Side-chain preferences of a minibinder against a bacterial DUF86 domain-containing protein

Target, a bacterial DUF86 domain-containing protein: MDNVKNDAYYIKRLKQDLEFVVTHMKNVDIEELNANEVLLDSMLFRMIQISENAKKLSDEYKLHRGNVPWNAIYGLRNRIVHDYGNVDLNVVFETLKPDIPELLEII

Starting binder, 66 residues: QNNYKSLSSSEKEEALKKAEAEVFAIFKKVFAALAALDDDDFFFSDDLVDEFISSDENYFDALEAL

Co-folded model of the target and the binder:
């Protein structure tokens, strides 16, 4: 662990979680996601981590990346925290399958 | 950590079952922490995060070995 948790630290954590999602969703359709409780729980945890680590990035970093949908990323945590057990699987799948790989490309 | 490639088929199935149980146990801790957190300062301890990530990776390694 470095001496300071800075933007570089949080970007590394973000990329690790984004890459994990991309890897393990690669050949997964919505029916498999619904049927695999471990996979779903794992992906929900990674979404929360992505949201929390994105919140820790400096305002200066975010100003240089105006094309990243920062407010949508922050909302990932709240969607999971407040609606757990009532999470719309279609919304979760569309976040995991197309949206996360797109985010990995621009972050 | 775990080298699943050298195991027999029955050993691989048992290893996957143990890995699955570990992920469920840790997600139970995650769920309890989610229920206790307020909206503005939501984050898990470094220890809980490391435990979940380790168990998660172990499960998927075991699954891929089948």
């Amino acid at each position: 662990m470095d001496n300071v948790k800075n933007d570089a630290y949080y970007i590394k954590r973000l990329k690790q979680d984004l890459e994990f999602v991309v890897t393990h969703m690669k050949n997964v359709d919505i029916e498999e996601l619904n049927a695999n409780e471990v996979l779903l729980d794992s992906m929900l945890f990674r979404m929360i981590q992505i949201s929390e680590n994105a919140k820790k990035l400096s305002d200066e970093y975010k100003l240089h990346r105006g094309n990243v949908p920062w407010n949508a990323i922050y909302g990932l945590r709240n969607r999971i925290v407040h609606d757990y057990g009532n999470v719309d699987l279609n919304v979760v799948f569309e976040t995991l399958k197309p949206d996360i790989p797109e985010l990995l490309e621009i972050i | 950590q775990n080298n699943y490639k050298s195991l027999s088929s029955s050993e691989k199935e048992e290893a996957l079952k143990k890995a699955e149980a570990e992920v469920f146990a840790i997600f139970k801790k995650v769920f309890a922490a989610l229920a206790a957190l307020d909206d503005d300062d939501f984050f898990f301890s470094d220890d809980l995060v490391d435990e979940f990530i380790s168990s998660d990776e172990n499960y998927f390694d075991a699954l891929e070995a089948l």

The site is mostly helical, with the target's nonpolar F20, V38, F45 and I48 lying among its charged E37, D41, R46, E52 and R77. The binder covers it with two helices and the loop between them. All structures and binding outcomes here come from prediction, not measurement. Each candidate carries one mutation in the template, the best binder so far, and is compared with it.

F to E at position 42 leaves predicted binding about the same, and the starting binder remains the template. This loop phenylalanine only grazes target E52 and R77, and glutamate makes no lasting contact, so there seems little to lose.

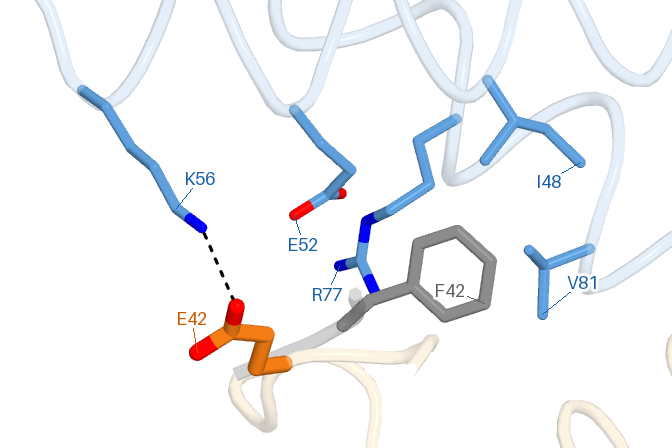
F (gray) to E (orange) at position 42, with target residues including E52 and R77 in blue. Only one of the repeated predictions is pictured each time, with dashes for its possible hydrogen bonds; only those that persist from model to model count as bonds in the text.

F to L at position 44 is predicted to strengthen binding greatly and gives a new template. The loop phenylalanine rests on target F45, whereas leucine lies against target E52 and forms a backbone hydrogen bond to it. Binder F43 also gains target K55, and binder I53 gains target F45. The smaller side chain may let the loop settle more closely.

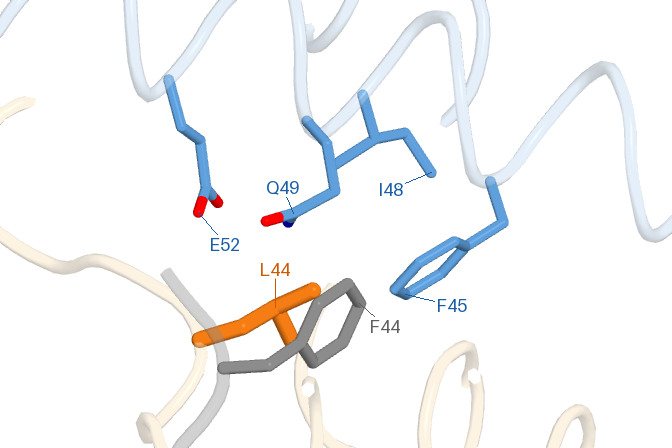
F to L at position 44, with target F45 and E52.

D to W at position 46 comes out behind in the prediction and is dropped. On helix 2, aspartate forms a salt bridge with target K5. Tryptophan touches target K5, Y9 and R13 but cannot pair charges, and binder D56 and F60 lose some packing. The added surface apparently does not repay those losses.

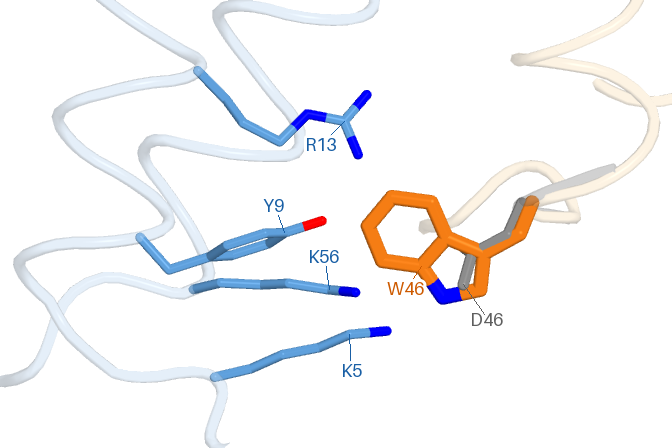
D to W at position 46, with target K5, Y9 and R13.

Y to R at position 59 is predicted to weaken binding sharply, so tyrosine stays. Its ring, on helix 2, covers target V38, while the arginine variant cannot be placed reliably on the target. A flexible, charged side chain probably suits this nonpolar spot poorly.

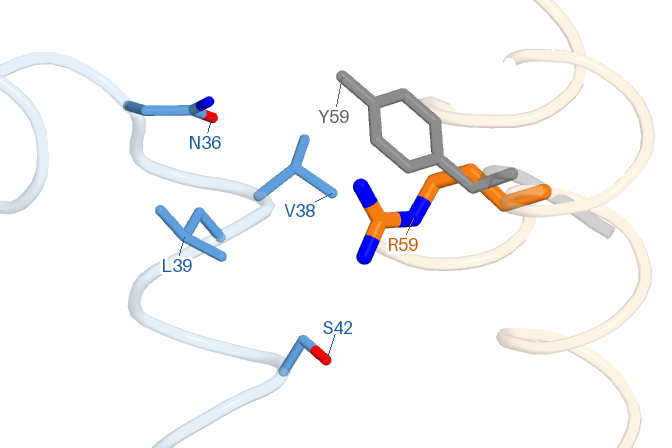
Y to R at position 59, overlaid on the template's pose, with target V38 and L39.

With L to M at position 37, the candidate falls behind in the prediction and is set aside. The loop leucine brushes target R77, and methionine holds no steady contact, although binder D39 gains a backbone hydrogen bond to that arginine. These contacts do not explain the decline.

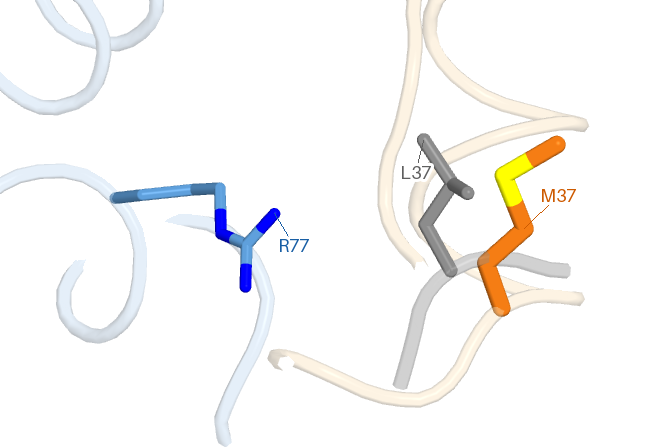
L to M at position 37, with target R77.

F to N at position 52 comes out far behind in the prediction and is discarded. Phenylalanine on helix 2 sits against target S42 and F45, and the modelled complex becomes uncertain without it. A small polar amide likely cannot replace the aromatic packing.

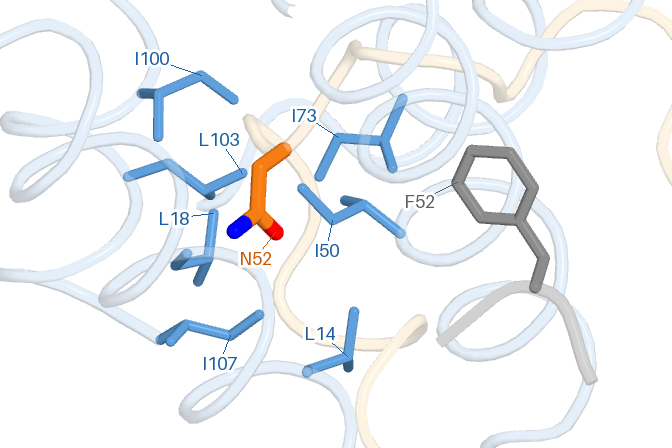
F to N at position 52, overlaid on the template's pose, with target residues including L14, I50 and I73.

F to Y at position 27 weakens predicted binding and is not kept. Phenylalanine on helix 1 contacts target D41, F45 and Y84. Tyrosine instead meets target V38, D41 and S42 and hydrogen bonds to the V38 backbone. Binder E20 and V23 lose that valine, and binder L44 loses its hydrogen bond, suggesting that accommodating the hydroxyl shifts the fit.

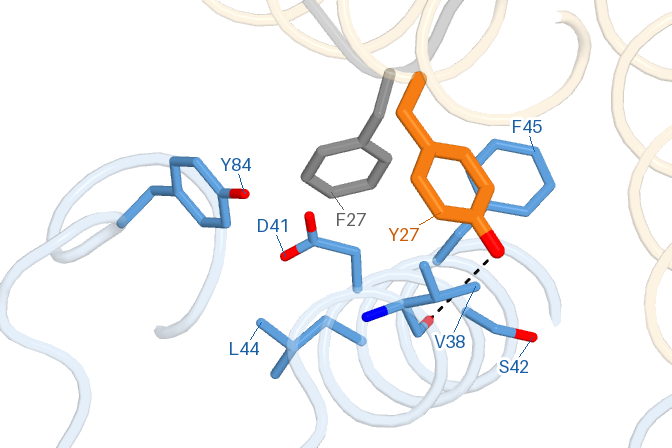
F to Y at position 27, with target V38, D41 and F45.

For D to R at position 38, the prediction is much weaker binding, and the template stands. The loop aspartate has no stable target contact, yet the arginine variant finds no dependable placement. Direct contacts offer no explanation, though reversing the charge might disturb the loop or repel target R77.

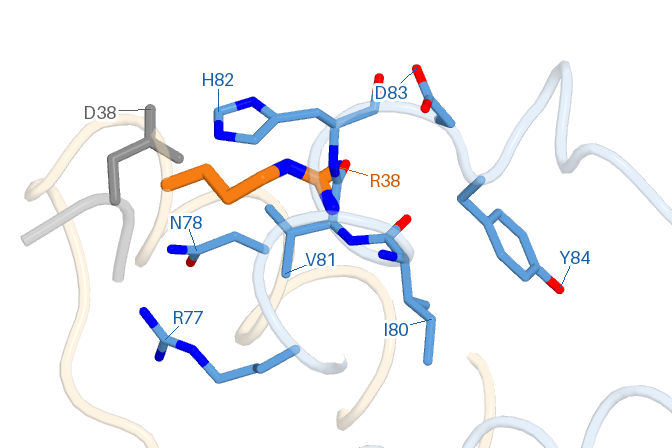
D to R at position 38, overlaid on the template's pose, with target R77, H82 and D83.

F to I at position 43 puts the candidate far behind in the prediction, so phenylalanine is retained. Its ring reaches from the loop across target E52, K55 and K56, while isoleucine misses K55. Binder L44 loses its hydrogen bond and binder D56 its packing on target S42, although binder F31 gains target V81. The broad ring may help position the loop.

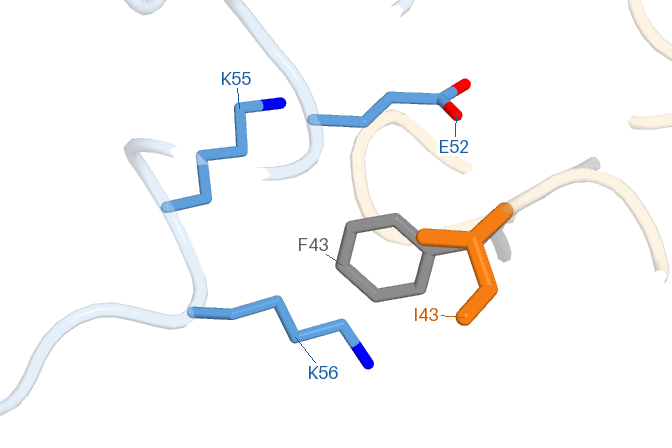
F to I at position 43, with target E52, K55 and K56.

F to M at position 31 comes out ahead in the prediction and is carried forward. Both side chains reach from helix 1 to target Y84, so the contacts leave the gain unexplained. Flexible methionine may simply fit more easily.

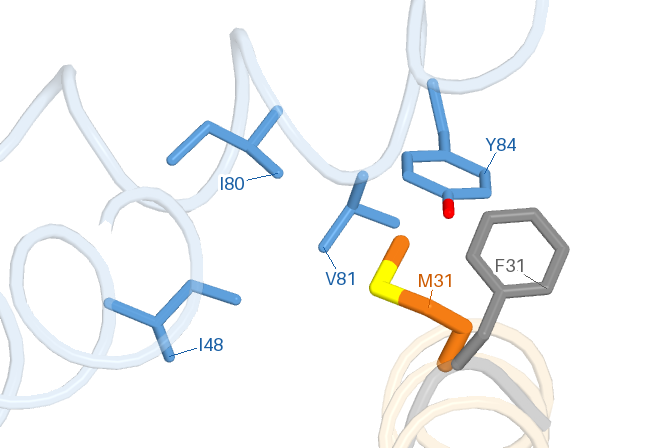
F to M at position 31, with target I80, V81 and Y84.

L to Y at position 44 is predicted to weaken binding greatly and is rejected. Leucine's packing and backbone hydrogen bond with target E52 disappear, tyrosine finds no steady partner, and binder F43 loses target K55 and K56. As with phenylalanine here, an aromatic ring seems to fit the loop poorly.

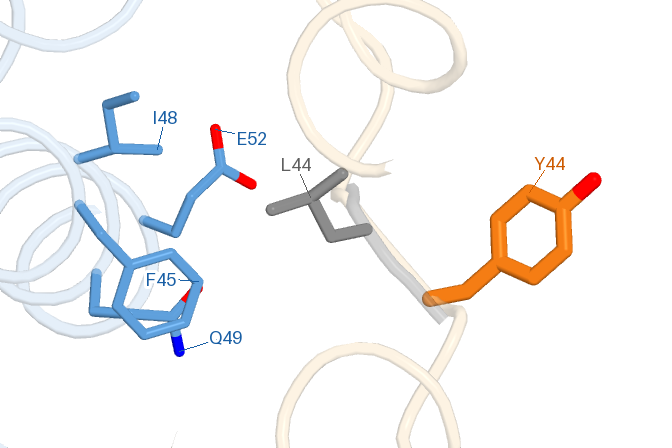
L to Y at position 44, with target F45 and E52.

D to E at position 56 comes out level in the prediction, and the template keeps aspartate. Either acid on helix 2 touches target F20, hydrogen bonds to target S42 and forms a salt bridge with target R46. The extra length appears tolerated, although binder F60 loses contact with that serine.

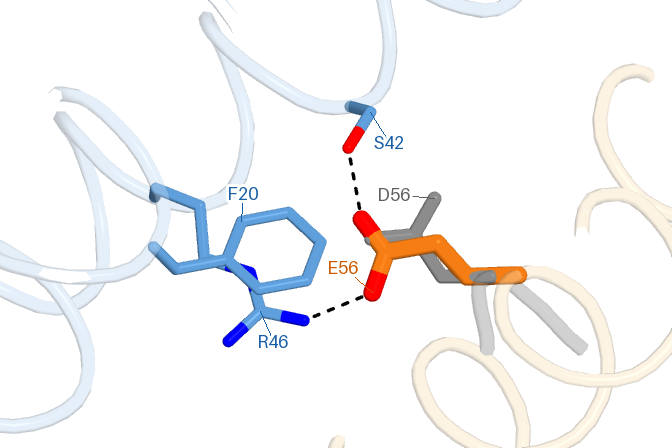
D to E at position 56, with target F20, S42 and R46.

F to K at position 24 is predicted to strengthen binding and enters the template. On helix 1, lysine preserves phenylalanine's contacts with target E37 and V38 and adds a salt bridge to E37. Its aliphatic stem probably supplies the packing while its tip complements the acid.

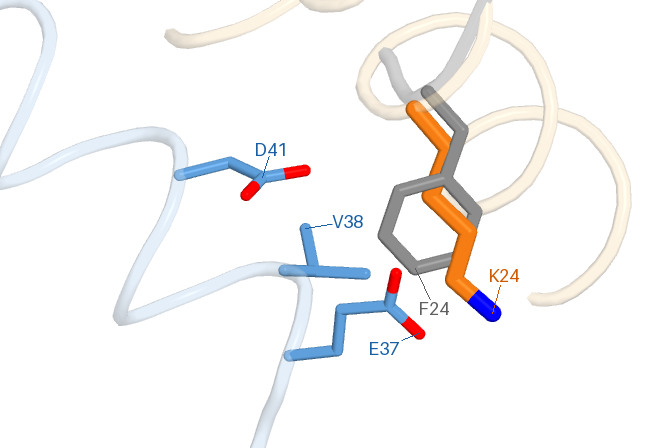
F to K at position 24, with target E37 and V38.

L to Q at position 34 makes little difference to predicted binding and is not adopted. Both residues on helix 1 contact target I48, R77 and V81, and glutamine adds hydrogen bonds to R77. Other contacts rearrange: binder D39 gains a hydrogen bond to target H82, for example, while binder F42 loses one to target R77. Gains and losses may cancel.

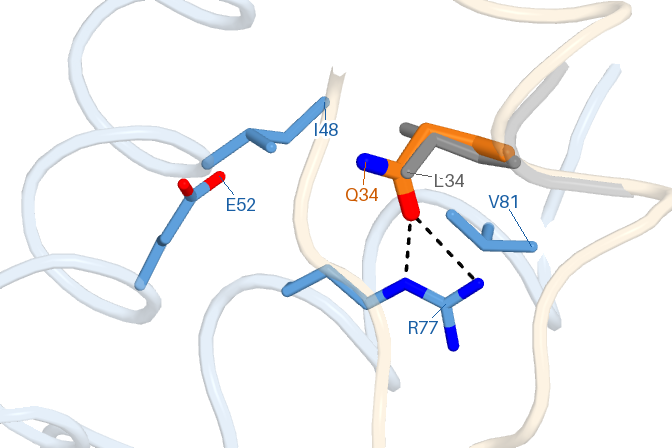
L to Q at position 34, with target I48, R77 and V81.

F to R at position 27 lands far behind in the prediction, leaving the template unchanged. Arginine forms a salt bridge with target D41 and hydrogen bonds to target S42 and the V38 backbone, but gives up the ring's contacts with target L44 and F45. Binder E20, V23 and K24 also lose packing. As with tyrosine, new polar bonds seem a poor trade for nonpolar contact.

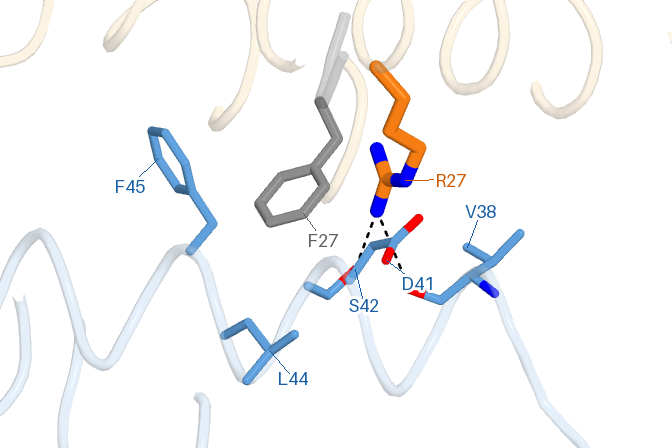
F to R at position 27, with target D41, L44 and F45.

D to T at position 56 is predicted to weaken binding, so aspartate remains. Threonine only skims target F20, S42 and R46, without aspartate's hydrogen bond or salt bridge. Since glutamate is tolerated, a carboxylate that reaches these partners appears to matter.

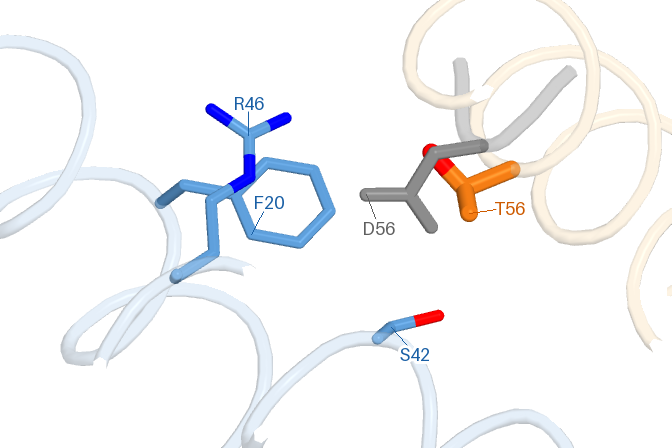
D to T at position 56, with target F20, S42 and R46.

K to R at position 24 roughly ties with the template in the prediction, and lysine stays. Both touch target V38 and form a salt bridge with target E37, suggesting that either long, positive side chain serves.

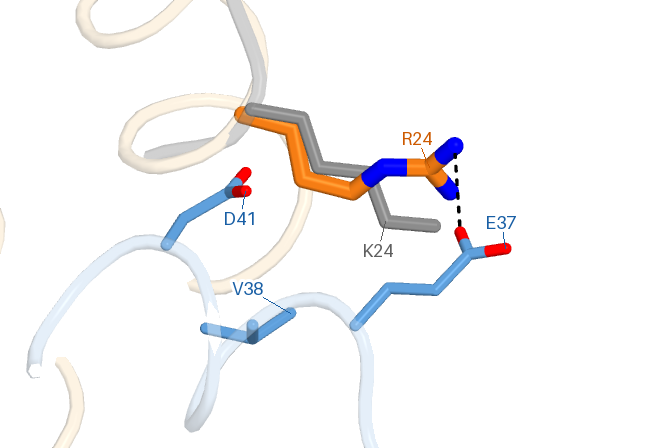
K to R at position 24, with target E37 and V38.

The best design of the series combines F to L at position 44, F to M at position 31 and F to K at position 24. It comes out far ahead of the start in the prediction, with a confidently modelled interface.

Final binder: QNNYKSLSSSEKEEALKKAEAEVKAIFKKVMAALAALDDDDFFLSDDLVDEFISSDENYFDALEAL

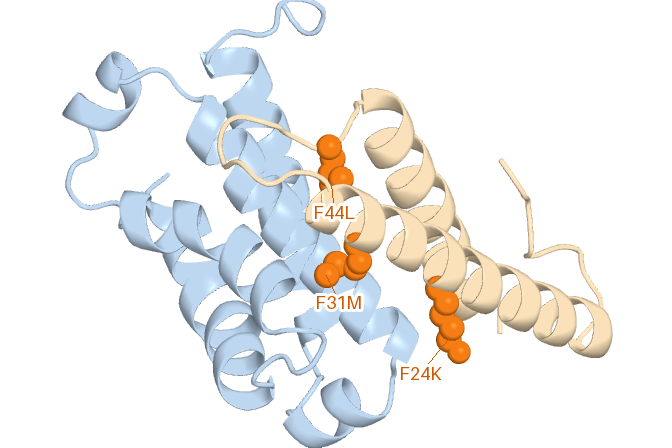
The final complex, with the target pale blue, the binder pale orange and the mutated side chains as orange spheres.

The predictions favor nonpolar packing around target V38 and F45, supported by matched charges. On the binder's helices, this means phenylalanine at 27 and 52 against target F45, tyrosine at 59 over target V38, and methionine at 31, which meets target I80 and V81 in the final model. The preferred charges are lysine or arginine at 24 for target E37, aspartate at 46 for target K5, and either acid at 56 for target S42 and R46.

In the binder's loop, the predictions favor phenylalanine at 43 and leucine at 44 beside target E52, and they favor keeping L37 and D38 despite their scant contact. Binder positions 34 and 42 tolerate the polar replacements tried. The changes to avoid are aromatic rings at 44, isoleucine at 43, loss of the acids at 38, 46 or 56, and more polar replacements for the rings at 27, 52 or 59, even where they add hydrogen bonds.